Fitting a helical minibinder to the strands of KhtT

A site made mostly of beta strands poses an awkward chemical problem: a binder has to cover exposed hydrophobic side chains while accommodating the charged and polar groups beside them. Here the site belonged to the K(+)/H(+) antiporter subunit KhtT, and the binder was an 83-residue helical miniprotein. All structures were predicted and every statement about binding was inferred from them, with nothing measured.

Target sequence, possibly one domain of the protein: MNIKENDLPGIGKKFEIETRSHEKMTIIIHDDGRREIYRFNDRDPDELLSNISLDDSEARQIAAILGGMVYKPQALESIEMAFSDLIIEWFKVEKGAKSIGRTLGELDVRQNYDVTVIAIIKHNQEKLLNPGADSIIEENDTLVLSGERKHLKKLIHDFLSGEGV

Starting binder: SKARLRAEVAESVRRQRDEMEQTAEEEGLSPAMEDALQRISVLLEIVENVDLTEEQLEQAQVTADRFQFEFERAARELQEARQ

Predicted starting complex, target first:
């Protein structure tokens, strides 16, 4: 795939794209947040075939769909598809999880899994932002976790999922 | 700068949360809509109050976009069920 970028002074930025299947498109990102997508004839790059205009919210939602944030193609289940390796996920501590009654320090999730616990939402809805090592994990707490998807899956399986996972 | 990125992400996520709240007031709130709204609200608190890295701030925006998508899909399903 070929991507060519050009600044558009006073307007935004232009991206000219040719896919591996030789389909040609241009994306203009405007400084006001609008996106315009133009599709050109593969055999005549000056012939516009269609265009789509998106506001900023629409563009970000479409990017999430295209990036596999809402549906990951089954053939790519083992491959990272996000814009970065780091993700942020919510996980509810299940009944029977090995972490129940332990502190974050006892699990040492950063050292052992390279995962950060950004917040704990207690079962009573109390929010502990940037919880310390002495914070205790309880059943039905929700952990807000930051880390690579593979490391998060391992941590969840080892300590946060209940019996029979 | 990180401070500028934090301010931009916080403003963006706050606007998304406010749009979702307005939809809930106008159209009602299903359990799936409520879950997405609660998650984006917590995410906004994290962005505003936790010293995140630049990579975490960028990922927070991506995560907020996912929650808004999930919320809007659930809102459409709620409307279809009422017709």
């Amino acid at each position: 795939m070929n991507i060519k970028e050009n600044d558009l002074p006073g307007i935004g930025k232009k991206f000219e794209i040719e896919t591996r299947s030789h389909e040609k498109m241009t994306i203009i990102i405007h400084d006001d947040g609008r996106r315009e997508i133009y599709r050109f004839n593969d055999r005549d790059p000056d012939e516009l075939l269609s265009n789509i205009s998106l506001d900023d919210s629409e563009a970000r939602q479409i990017a999430a769909i295209l990036g596999g944030m809402v549906y990951k193609p089954q053939a790519l289940e083992s491959i990272e598809m996000a814009f970065s390796d780091l993700i942020i996920e919510w996980f509810k501590v299940e009944k029977g999880a090995k972490s129940i009654g332990r502190t974050l320090g006892e699990l040492d999730v950063r050292q052992n899994y390279d995962v950060t616990v950004i917040a704990i939402i207690k079962h009573n809805q109390e929010k502990l932002l940037n919880p310390g090592a002495d914070s205790i994990i309880e059943e039905n707490d929700t952990l807000v976790l930051s880390g690579e998807r593979k490391h998060l899956k391992k941590l969840i399986h080892d300590f946060l999922s209940g019996e029979g996972v | 700068s990180k401070a500028r990125l934090r301010a931009e992400v916080a403003e963006s996520v706050r606007r998304q949360r406010d749009e979702m709240e307005q939809t809930a007031e106008e159209e009602g709130l299903s359990p799936a809509m409520e879950d997405a709204l609660q998650r984006i609200s917590v995410l906004l608190e994290i962005v505003e109050n936790v010293d995140l890295t630049e990579e975490q701030l960028e990922q927070a925006q991506v995560t907020a976009d996912r929650f808004q998508f999930e919320f809007e899909r659930a809102a459409r399903e709620l409307q279809e069920a009422r017709q």

In the starting model, binder helix 2 lay against target W90, I118, A119, I121, K127, L129 and V144. The following loop reached target I118 and N130, and helix 3 ran past target L86, I88 and E89. Each variant was made from, and compared with, the best design so far, called the template below.

The first variant, V42I in helix 2, was classed as neutral for predicted affinity. Isoleucine met the same target residues as valine, W90, I121 and K127, while binder R66 lost its contact with target M69. The extra carbon apparently fitted but found no new partner, and valine stayed.

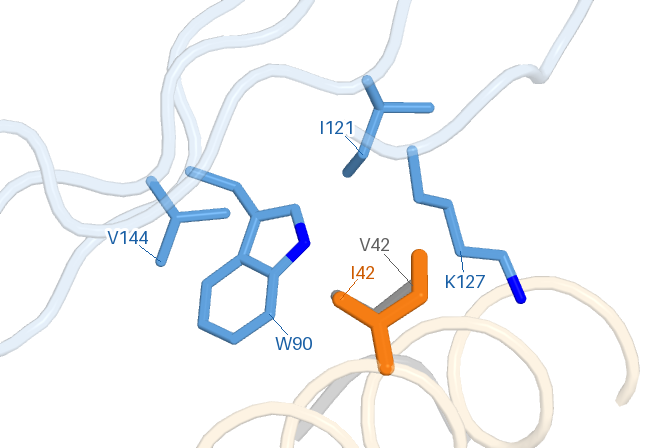
V42I beside target W90, I121, K127 and V144, with the old side chain in gray, the new one in orange and target residues in blue. The close-ups each come from a single predicted structure, whose polar contacts are dashed; the description keeps to bonds found in a majority of the models.

Following Q59A in helix 3, predicted affinity increased. The glutamine had hydrogen-bonded to target S84 and rested against L86 and I88. Alanine gave up the hydrogen bond, kept both nonpolar contacts and added target I87. A methyl group probably sat more comfortably on this hydrophobic stretch than a long polar side chain. This variant became the template.

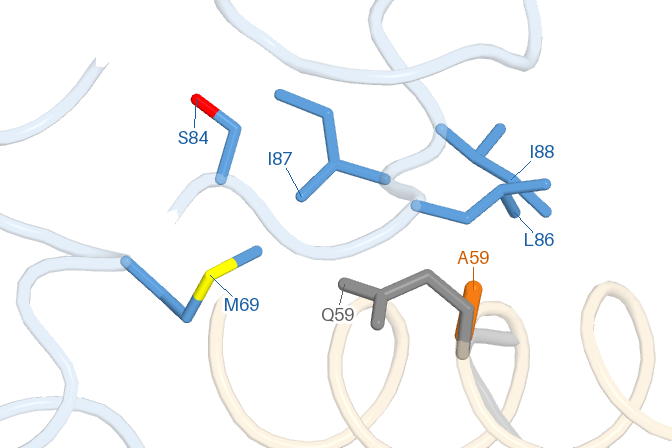
Q59A with target M69, S84, L86, I87 and I88.

Next came E45W in helix 2, and the computed verdict was a large loss. The glutamate had lain along target K127 and formed a salt bridge with it, whereas the variant could not be placed reliably on the target. Losing the charge pair, adding a bulky indole, or both could have been responsible. E45 was kept.

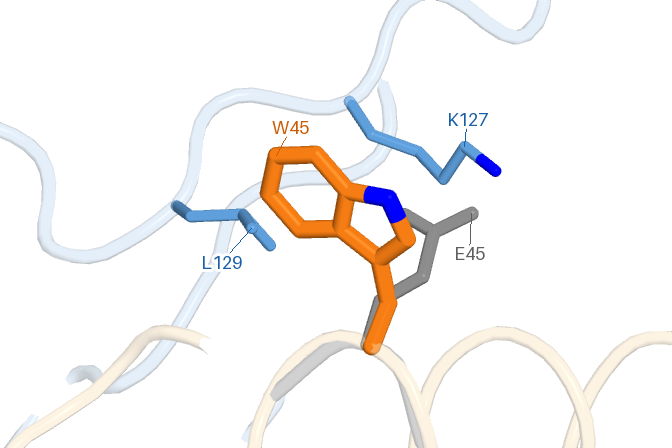
E45W laid onto the template's pose, with target K127 and L129.

When R76Q was introduced into helix 3, predicted binding was essentially unchanged. Neither side chain made lasting contact with the target, so the charge here seemed to matter little. The mutation was not kept.

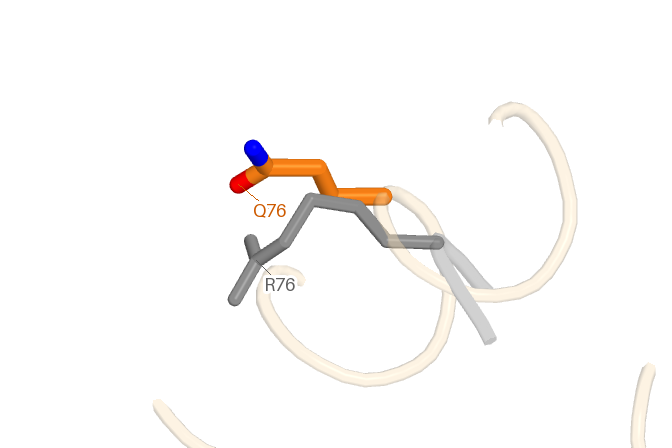
R76Q, with no target residue close enough to be drawn.

The combination of E45L in helix 2 with R66Y and E72S in helix 3 was predicted to reduce affinity sharply, and it gave no dependable binding mode. It removed two salt bridges, from binder E45 to target K127 and from binder R66 to target E89. R66 had also rested on target M69, while E72 only grazed target Q61. The lost charge pairs were plausible causes, but their effects could not be separated. The template stood.

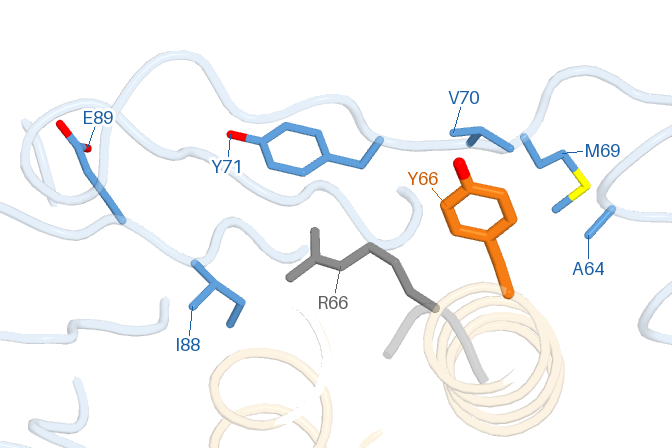
R66Y with target A64, M69, V70, Y71, I88 and E89.

With L43K in helix 2, V50A in the loop and E72W in helix 3, modelled affinity fell steeply, and the binder's position became uncertain. Lysine put a charge where leucine had covered target W90, alanine shortened a side chain that had reached target I118 and N130, and tryptophan added bulk at the fringe. Any of these might have contributed, and none was kept.

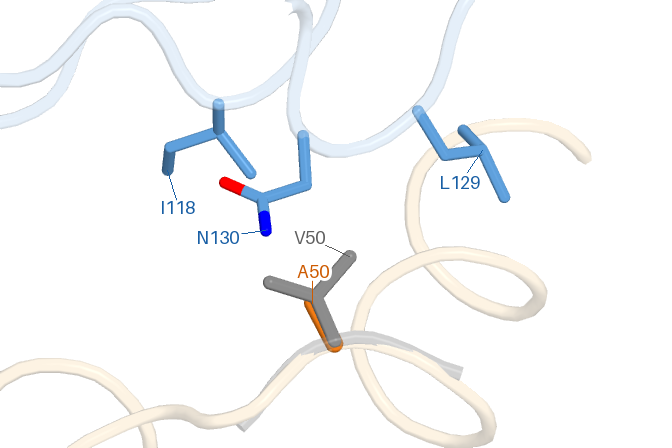
V50A laid onto the template's pose, with target I118, L129 and N130.

For V50F alone, the prediction was a large loss. Phenylalanine still touched target I118 and N130, but three neighboring contacts disappeared: binder E45 against target K127, binder I46 against target A119, and binder L52 against target I118. The ring was probably too large for this loop position and disturbed the packing around it. Valine stayed.

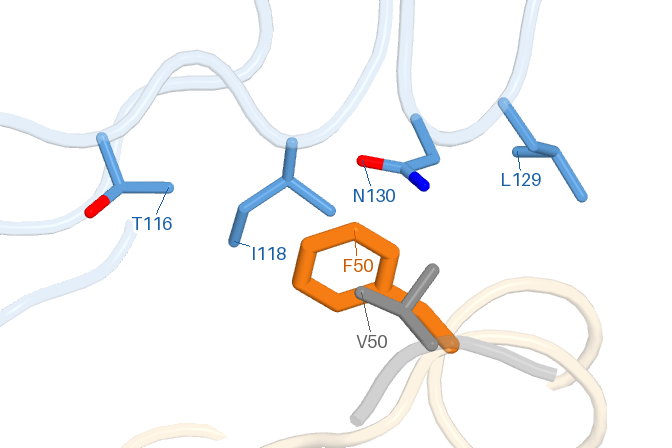
V50F with target T116, I118, L129 and N130.

Introducing R39I into helix 2 weakened predicted binding. Isoleucine lay against target W90 as arginine had, and binder T63 gained a contact with that ring. However, binder F67 came away from it and binder V50 left target I118. A long, flexible, charged side chain may have suited this spot beside the indole better than a rigid, branched one. The mutation was dropped.

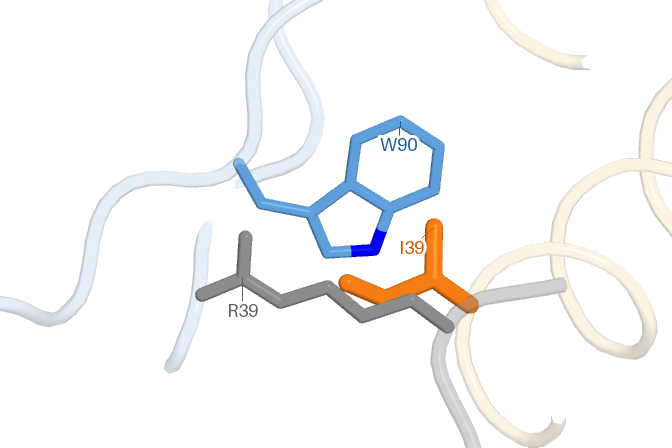
R39I with target W90.

S12Y, in helix 1, came out neutral for computed affinity. Serine had only brushed target R60, and tyrosine made fuller contact with it. Aromatic rings often pair well with arginine, but this contact outside the main site brought no evident benefit, and the template was unchanged.

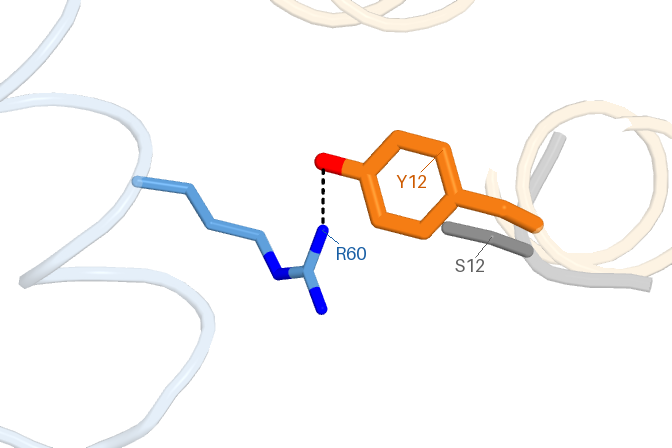
S12Y with target R60.

After L52M in the loop plus E55D and E72D in helix 3, predicted affinity was maintained. Methionine traded the leucine's contact with target I118 for a glancing one with I88. D55 skimmed target L86 as glutamate had, D72 lost the faint contact with target Q61, and binder E45 picked up target L129. These conservative changes appeared to shuffle peripheral contacts, and they were not carried forward.

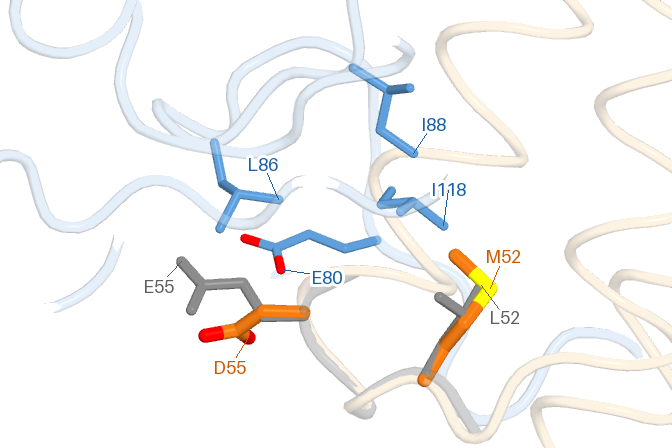
L52M and E55D with target E80, L86, I88 and I118, the old binder laid onto the new pose.

V42Q in helix 2, together with E55W and T63F in helix 3, drew a computed verdict of heavy loss, with no trustworthy placement on the target. Glutamine brought a longer, polar group to where valine had met target W90 and I121. The two aromatics replaced residues that had only skirted the target, E55 at L86 and T63 at I88 and W90. Crowding was a reasonable guess, though no single mutation could be blamed. All three were discarded.

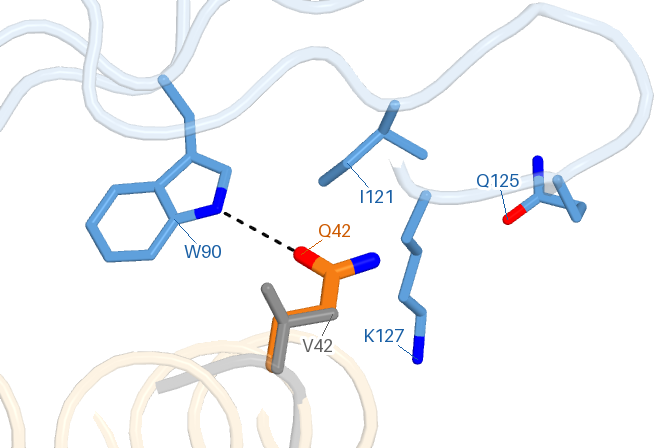
V42Q with target W90, I121, Q125 and K127.

When E72G went into helix 3, expected binding stayed about the same. The marginal contact with target Q61 vanished along with the side chain. This suggested that E72 contributed little, and that the earlier combinations containing E72S or E72W more likely suffered from their other mutations. Glycine was not adopted.

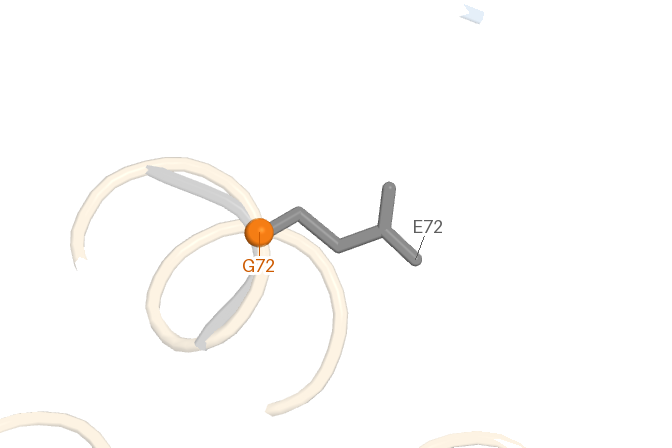
E72G with the old binder laid onto the new pose and no target residue close enough to be drawn.

The variant carrying I46L in helix 2 with T63M and R66V in helix 3 was classed as strongly affinity-reducing in the prediction. Binder I46 had fitted against target I118, A119 and V144, whereas leucine kept only I118 and touched L129 instead. M63 settled on target I88, and V66 met target M69 and V70 but could not form the salt bridge with E89. Binder E45 also stopped lying against target K127, and binder V50 and L52 both left target I118. The new nonpolar contacts apparently could not offset these losses, so the template remained.

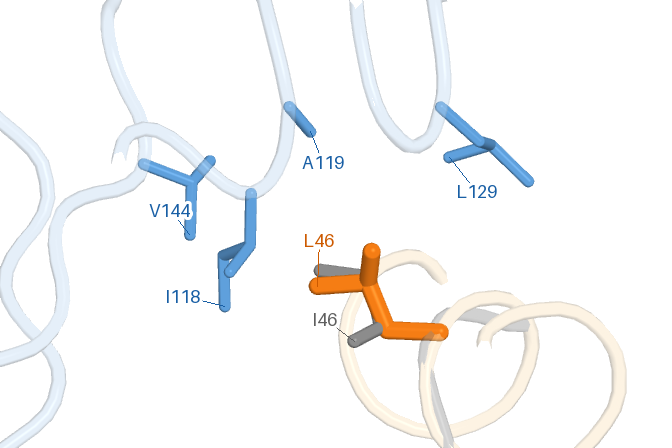
I46L with target I118, A119, L129 and V144.

Following I46Y in helix 2 with A59E and T63I in helix 3, predicted affinity dropped greatly, and no credible complex emerged. Tyrosine placed a large ring where isoleucine had met target I118, A119 and V144. Glutamate put a charge where alanine had faced target L86, I87 and I88, and I63 added nonpolar bulk near target I88 and W90. The first two looked chemically ill-suited, but neither was tested alone. Nothing was kept.

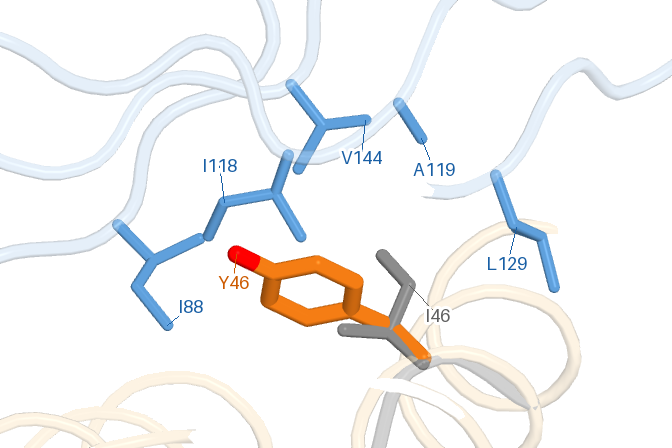
I46Y laid onto the template's pose, with target I88, I118, A119, L129 and V144.

R39V in helix 2, combined with E55F and T63W in helix 3, was computed to be a large loss, with no settled binding mode. Valine put a short, branched residue beside target W90, echoing R39I. Aromatics again replaced the light contacts of binder E55 with target L86 and of binder T63 with target I88 and W90. Either feature could have hurt, and the template was retained.

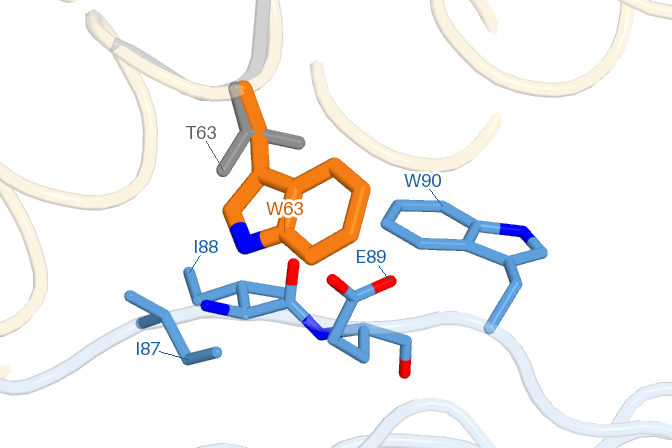
T63W laid onto the template's pose, with target I87, I88, E89 and W90.

When R39K in helix 2 was introduced with E55R and E58R in helix 3, predicted binding improved. Lysine preserved a long, positive side chain against target W90. Where E55 had merely brushed target L86, arginine lay against it and formed a salt bridge with target D85. Position 58 had no consistent target contact before or after. The new charge pair was the most visible explanation, although the gain belonged to the three mutations together. This variant became the template.

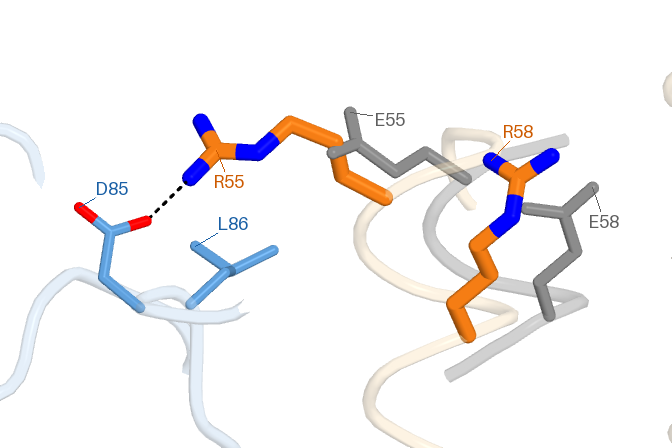
E55R and E58R with target D85 and L86.

V42T in helix 2, with R76Q and E77R in helix 3, was neutral for predicted affinity. Threonine kept the valine's contact with target W90, lost I121, and both touched and hydrogen-bonded to target K127. Being nearly the shape of valine, it may have exchanged a nonpolar contact for a polar one at little cost. Positions 76 and 77 stayed clear of the target, and the template did not change.

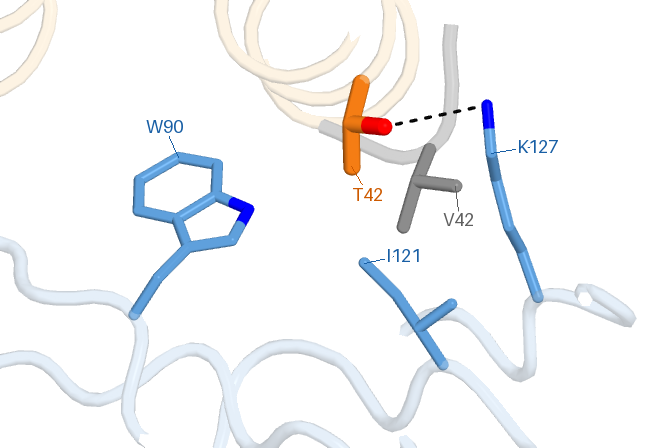
V42T with target W90, I121 and K127.

With E8A in helix 1, E34R in helix 2 and R76Q in helix 3, modelled affinity held level. None of the original residues had steadily engaged the target, nor did R34. A8 grazed target S78 and I79, while Q76 touched target N2 and hydrogen-bonded to the backbone of I3. That bond had not appeared in the other R76Q variants, so it deserved little weight. These mutations were left out.

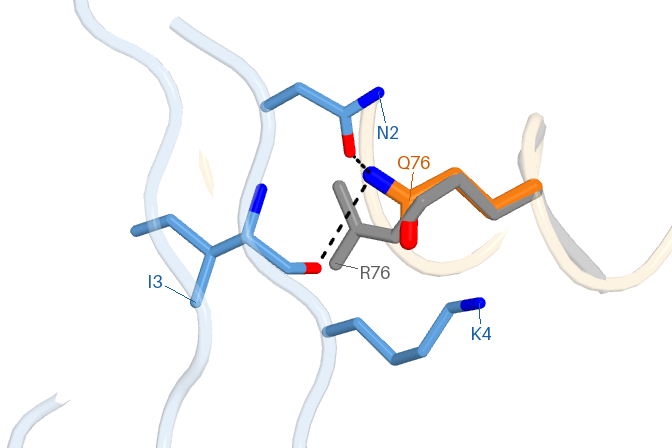
R76Q with target N2, I3 and K4, the old binder laid onto the new pose.

The best design overall therefore carried R39K, E55R, E58R and Q59A. It was predicted to bind far better than the starting design, with a confidently modelled interface.

Final binder: SKARLRAEVAESVRRQRDEMEQTAEEEGLSPAMEDALQKISVLLEIVENVDLTERQLRAAQVTADRFQFEFERAARELQEARQ

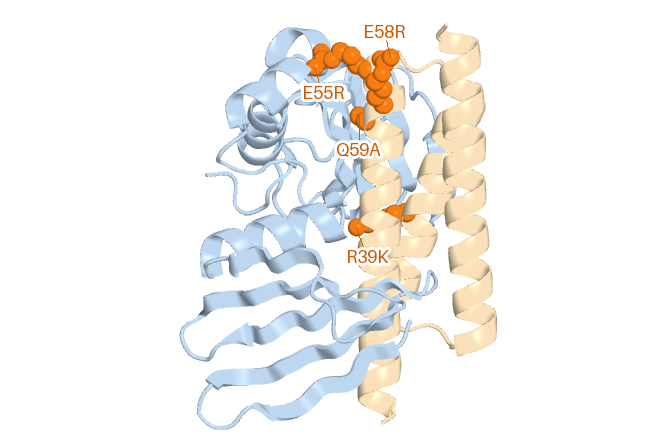
The whole final complex, with the target in pale blue, the binder in pale orange and side chains that differ from the start as orange spheres.

For this target, the predictions favored closely fitting nonpolar side chains flanked by complementary charges. Target W90 was covered by binder V42, L43 and F67, with lysine or arginine at 39 preferred to a branched residue. Position 42 also accepted isoleucine or threonine. Binder I46 sat against target I118, A119 and V144, with binder N49 on target L129 and a compact V50 on target N130. Facing target L86 and I88, alanine was favored over glutamine at 59, while binder Q56 hydrogen-bonded to target S146. The favored charge pairs were binder E45 with target K127, binder R55 with target D85, and binder R66 with target E89.

The predictions argued most directly against tryptophan at 45, phenylalanine at 50 and isoleucine at 39. Evidence from combined mutations alone also cautioned against replacing L43, I46 or R66, putting a charge at 59, enlarging T63, or placing aromatics at 55. Changes at outlying positions such as 12, 72 and 76, made singly, had little effect on predicted binding.